Scientist: The target is an Ecp2 effector protein domain-containing protein from leotiomyceta.

Target sequence: MRANILFALAASLLLTYASPVHPKRKDRCITMALYQDNDCQIPVPGTGNTTVNAGTCDTNVKTGWLSAIIIANNELDLDPKWPHGPEFYERNNCAVGQKRHGYSGKMGPCLRNFGFVANAVGLW

Starting nanobody: EVQLLESGGGEVQPGGSLRLSCAASGFTVSRYEVSWYRQAPGKQREWVSTINPFGFIDYAESVKGRFTISRDNAKNTLYLQMSSLRAEDTAVYYCAKGEPEEVAPDEFPVFKHYWGQGTLVTVKP

The predicted pose of the binder on its target:
Amino acid sequence: MRANILFALAASLLLTYASPVHPKRKDRCITMALYQDNDCQIPVPGTGNTTVNAGTCDTNVKTGWLSAIIIANNELDLDPKWPHGPEFYERNNCAVGQKRHGYSGKMGPCLRNFGFVANAVGLW
Amino acid sequence: EVQLLESGGGEVQPGGSLRLSCAASGFTVSRYEVSWYRQAPGKQREWVSTINPFGFIDYAESVKGRFTISRDNAKNTLYLQMSSLRAEDTAVYYCAKGEPEEVAPDEFPVFKHYWGQGTLVTVKP
């Protein structure tokens, strides 16, 4: 809707050609702290937090994790009815057909009780 | 507002081909797990194929090598190319959008799919 009001009411023929294509969301990301226990108390050993970009699958945390806290979310809301958060996967990939558990992108809560040790995280 | 509209079904001889389409609105196809399922008369709905946002694809064993899932992000459309069709492929085919869960840490997760109305594929005996 805002694009239609972007001013060029009479001469905006180029806007009508471009409007249906949504930009890629690869610049949206979340950053999480990952934990070895189920209560966000014992950090995964290593160098700080994990950042995952939209449309990517991060497999870099070799020890797995049982809980996580989202500490940053740079908030691009492409779908206000279905806000995106991390999807945790049991295997060291984000393949279909495996145990997985997803959460909203809300910062602060301890994300836990997956029912498996997570070894990959994707952002849809 | 999420809508999934399947098309491309019809009658076909054994060994023939069809391409099913699923036009999606209300969400971006490339950002979700999207799937094909089918339901033959008197049977439970069964999974056929899935593509996820990261490009991973899988197929039911009964269709591997004969069916190909794909998507066209510019058209926001999911496809199922079916070839070497057999009588047992006769079913209503459904497109489905998988939903990432939104749960609080202590709540029960809710898994849901959004479904289209289906398109009938009939492979003659």

All structures and binding effects here are computed rather than measured.

Numbering each chain sequentially, what does F54S in the binder's CDR2 do?

Colleague: Predicted affinity decreases sharply. F54 nestles among the target's G55, T56, C57, Y89, C94, G122, L123 and W124, whereas the mutant has no reliable placement. Serine is probably too small and polar to fill that pocket.

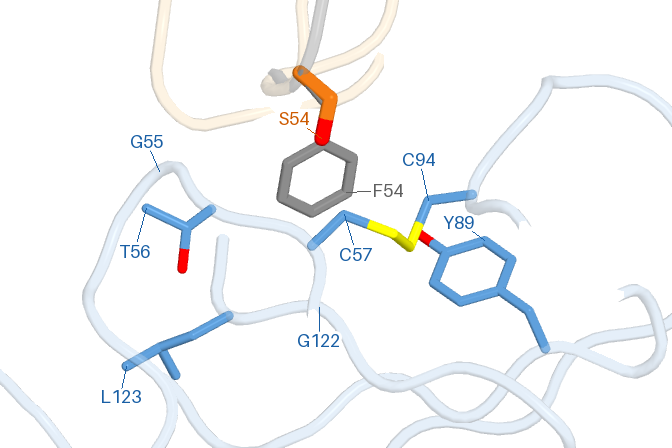
F54S overlaid on the earlier pose near target C57, Y89 and L123, with the old side chain gray, the new one orange and target residues blue. Here and below, any dashes link polar atoms that lie close in one sampled model; only those that persist from model to model count as bonds in the text.

Scientist: What about G26E and R31S in CDR1, together with D58P in CDR2?

Colleague: This is a far poorer predicted binder, with no dependable pose. Beforehand, G26 has no stable contact, R31 lies against target R25 and hydrogen-bonds to H84, and D58 touches target V96. Proline might distort the backbone, but the three effects cannot be separated.

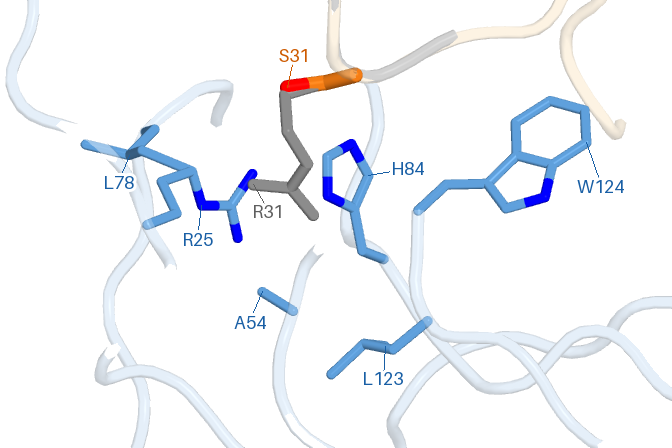
R31S overlaid on the earlier pose, near target R25, H84 and W124.

Scientist: And D58S alone?

Colleague: Predicted binding is essentially unchanged, so the starting design remains the current lead. Serine rests against target V96 as aspartate does, suggesting that the negative charge is dispensable.

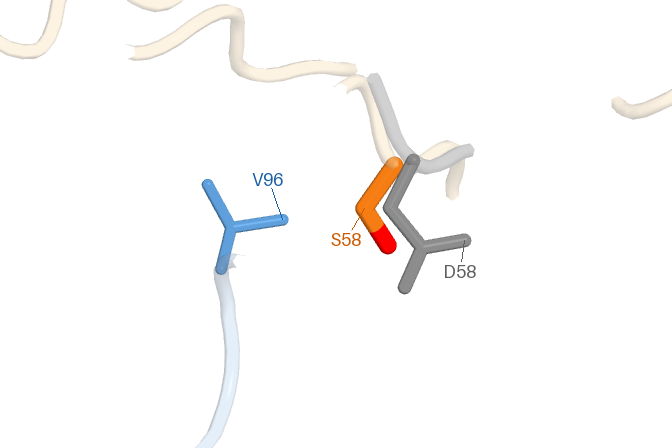
D58S beside target V96.

Scientist: How does N52F in CDR2 fare?

Colleague: Predicted binding is greatly reduced. N52 hydrogen-bonds to the backbone of target C94 and touches V96. Phenylalanine cannot make that bond and may crowd the site, which could explain why the mutant cannot be placed with confidence.

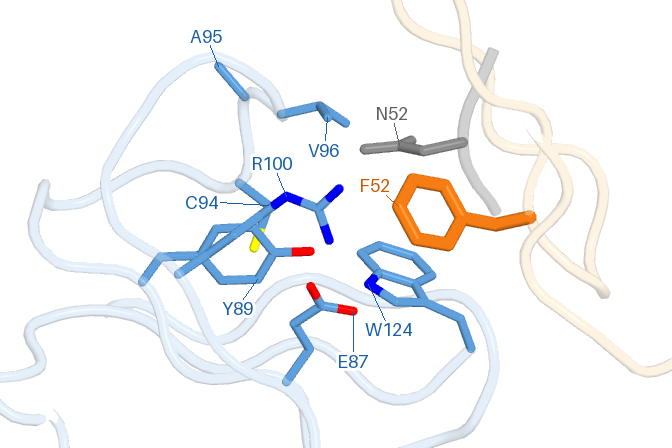
N52F with target C94, A95 and V96.

Scientist: What happens with V110F in CDR3?

Colleague: Predicted affinity stays about level, and the mutation is not kept. Neither residue steadily touches the target, so the ring apparently adds nothing to the interface.

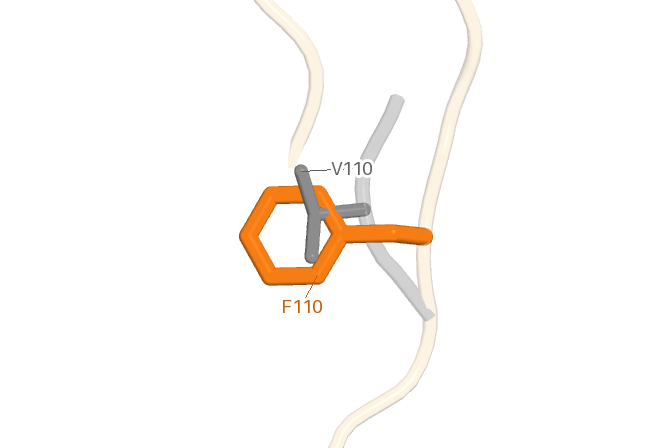
V110F, with no target residue close enough to show.

Scientist: Suppose the binder takes R31Y, F54M and Y114D together.

Colleague: Predicted affinity decreases steeply, and no trustworthy pose emerges. Y114 has no stable target contact to lose, but R31 meets target R25 and H84, and F54 fills its pocket. Flexible methionine may be a poor substitute for a flat ring, though any of the three could contribute.

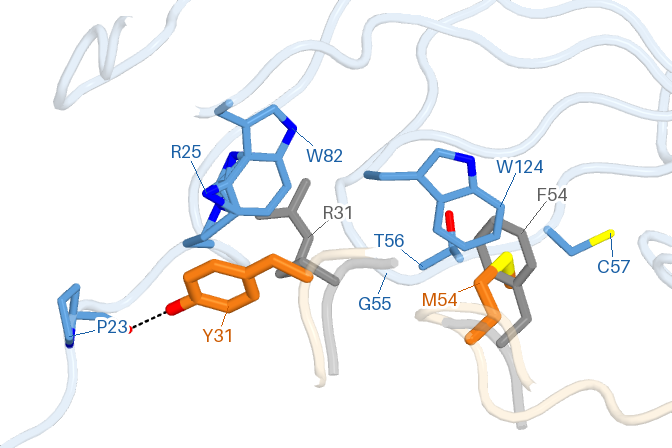
F54M and R31Y with target R25, G55, C57 and W124.

Scientist: What does E101R in CDR3 do?

Colleague: Predicted binding is improved, and this mutant becomes the current lead. E101 lies against target G102 and hydrogen-bonds to its backbone, while arginine only grazes G102 and Y103. Those contacts do not explain the gain.

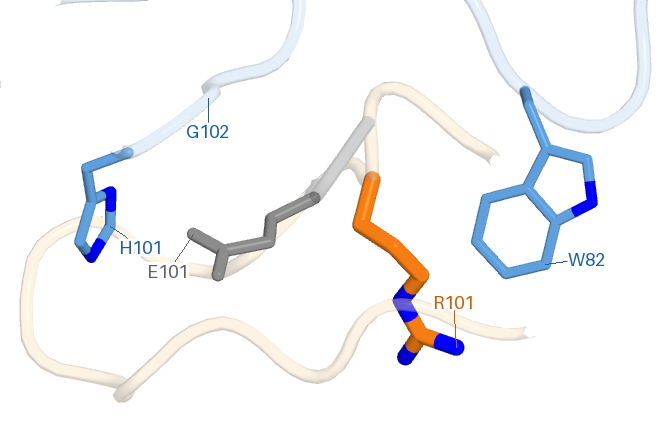
E101R near target W82, H101 and G102.

Scientist: On that background, what about R31W in CDR1 with F108H and P109W in CDR3?

Colleague: Predicted affinity increases, and all three join the current lead. The pose shifts, and positions 108 and 109, previously without steady contacts, now engage. H108 hydrogen-bonds to target H101 and touches Y103. W109 lies against target E87, G102 and Y103, with a hydrogen bond between its backbone and that of G102. Replacing proline frees a backbone NH, which may help it pair with this strand. Binder F111 also reaches target W124.

At position 31, tryptophan keeps the contact with target R25. It gives up arginine's salt bridge to E75 and hydrogen bonds to H84 and the W124 backbone, but removes a positive charge near target R28. No single mutation can take the credit.

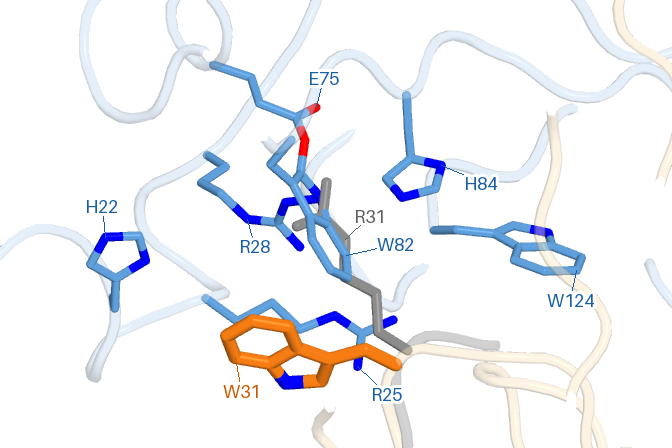
R31W among target R25, R28, E75, H84 and W124.

Scientist: How does F54S behave in this new lead?

Colleague: It is again a far poorer predicted binder. F54 occupies the same pocket as before, and with serine there is no credible pose. The new CDR3 contacts apparently cannot compensate.

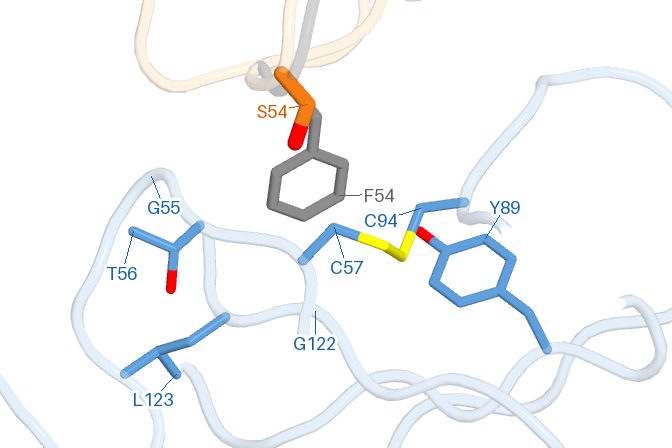
F54S overlaid on the earlier pose, with target G55, Y89 and C94.

Scientist: And F54V?

Colleague: Predicted binding is strongly reduced, with the mutant's placement uncertain. Valine is hydrophobic, but short and branched, so it probably cannot span the pocket from target G55 to Y89 as phenylalanine does.

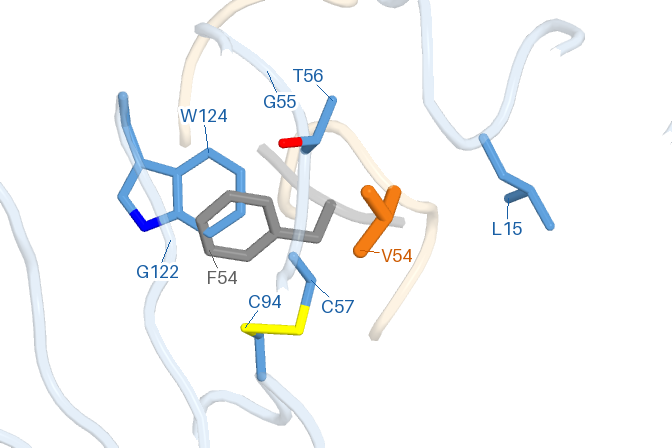
F54V near target G55, C57, C94 and W124.

Scientist: What about F54Y?

Colleague: Predicted affinity decreases markedly. In a shifted pose, tyrosine retains target G55 and W124 but leaves the rest of the pocket, touching K24 and A54 and hydrogen-bonding to R28. Binder S30 and W31 lose target R25, and Y32 loses W124, while contacts form with target V96 and P83. The pocket may have no room for the added hydroxyl.

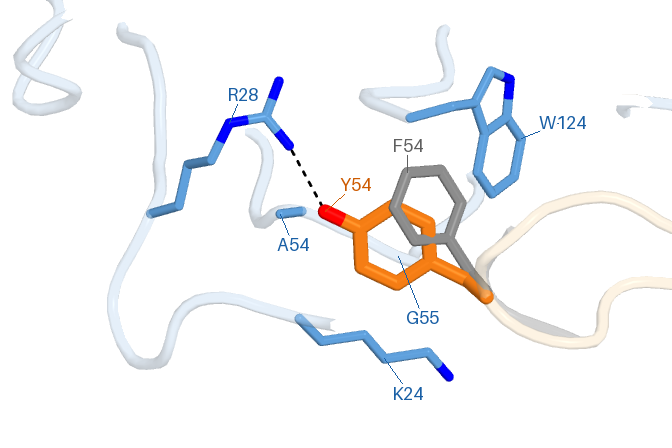
F54Y with target K24, R28 and W124, the earlier binder overlaid on the new pose.

Scientist: What comes of combining Y32K in CDR1 with N52L and F56V in CDR2?

Colleague: The mutant is a much poorer predicted binder. Y32 hydrogen-bonds to target H84 and touches W124, whereas lysine finds no steady partner. N52's bond to target C94 disappears, as does F56's contact with target N93, C94 and A95. The binder moves, and both L52 and V56 settle against target W124. Losing aromatic surface and hydrogen bonds together is plausibly costly, but each mutation's share is unknown.

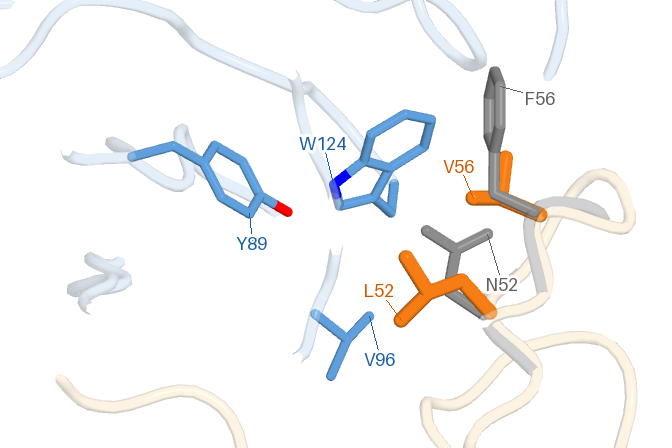
F56V and N52L with target Y89, V96 and W124, the earlier binder overlaid on the new pose.

Scientist: And F111L in CDR3?

Colleague: This is a better predicted binder and becomes the current lead. Leucine touches target W124 just as phenylalanine does, and binder E107 gains a contact with the target's own L111. The smaller side chain may let CDR3 settle more closely.

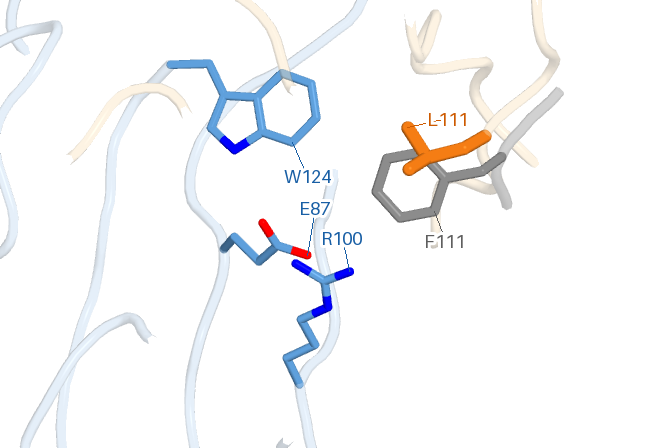
F111L with target E87, R100 and W124.

Scientist: What does D58Y do in CDR2?

Colleague: Predicted binding is greatly reduced. Aspartate sits against target V96, but the tyrosine mutant has no reliable pose. Since serine is tolerated here in the starting design, bulk is a likelier cause than the lost charge.

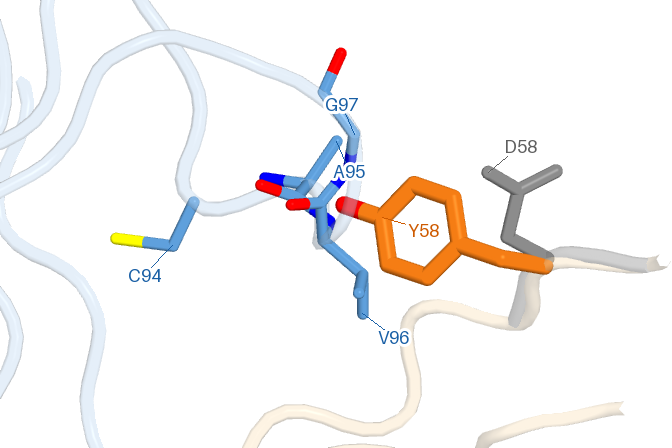
D58Y overlaid on the earlier pose, near target A95, V96 and G97.

Scientist: How about P53V in the same loop?

Colleague: Predicted affinity is about the same, and the current lead keeps proline. Both residues lean on target W124, so either small nonpolar side chain seems to serve.

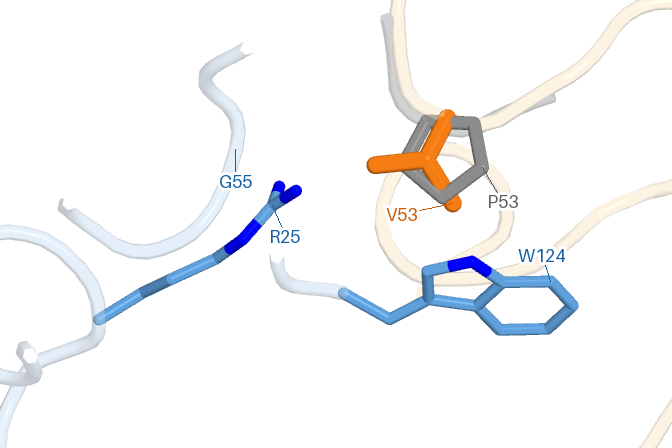
P53V with target R25, G55 and W124.

Scientist: And F54L?

Colleague: Predicted affinity decreases substantially. Leucine still touches target G55, T56, C94 and G122, but misses C57, Y89, L123 and W124. Binder Y32 also loses target W124, and binder E102 loses target S104. Hydrophobicity without the ring's shape appears insufficient.

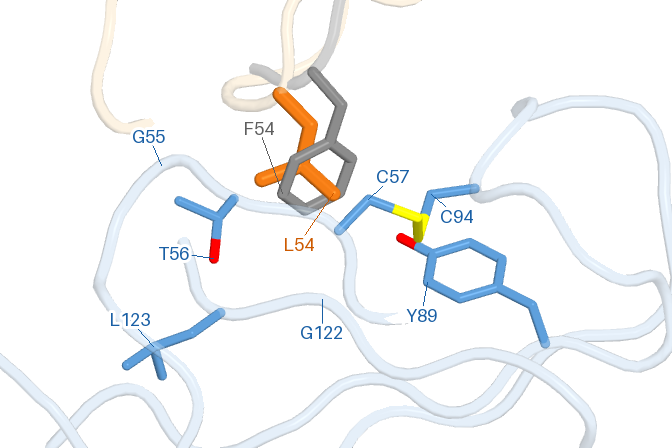
F54L among target G55, T56, C57, Y89 and C94.

Scientist: Which design comes out best overall?

Colleague: The one carrying R31W, E101R, F108H, P109W and F111L. It is a far better predicted binder than the start, and its interface is modelled with confidence.

Final sequence: EVQLLESGGGEVQPGGSLRLSCAASGFTVSWYEVSWYRQAPGKQREWVSTINPFGFIDYAESVKGRFTISRDNAKNTLYLQMSSLRAEDTAVYYCAKGEPREVAPDEHWVLKHYWGQGTLVTVKP

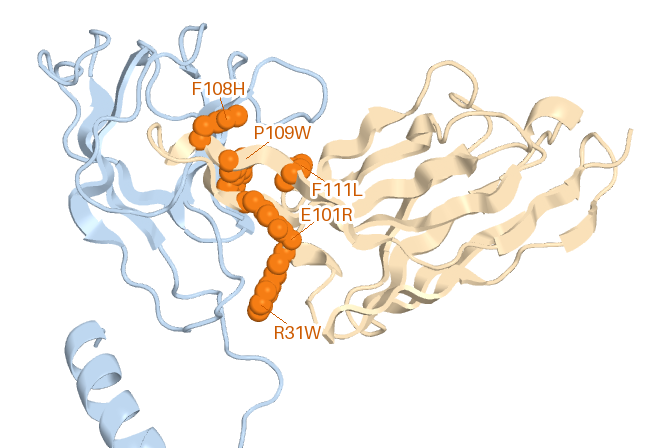
The final complex, with the target pale blue, the binder pale orange and side chains that differ from the start as orange spheres.

Scientist: So what does this target want from a binder?

Colleague: The predictions favor phenylalanine at binder position 54, filling the pocket around target C57, Y89 and L123. Beside it, they favor N52 bonding to the target's C94 backbone and a small residue, aspartate or serine, at 58. F56 covers target N93 to A95, and binder E33 forms a salt bridge with target R100, though neither is tested alone.

Target W124 is surrounded by binder residues including Y32, proline or valine at 53, and L111, which is preferred to phenylalanine. Binder R101 is favored for unclear reasons. W31, H108 and W109 are favored as a set, with the latter two lying along the target's H101 to Y103 strand.

The predictions argue against smaller or hydroxyl-bearing replacements at 54, bulky rings at 52 or 58, and stripping the contacts of 32, 52 and 56 together.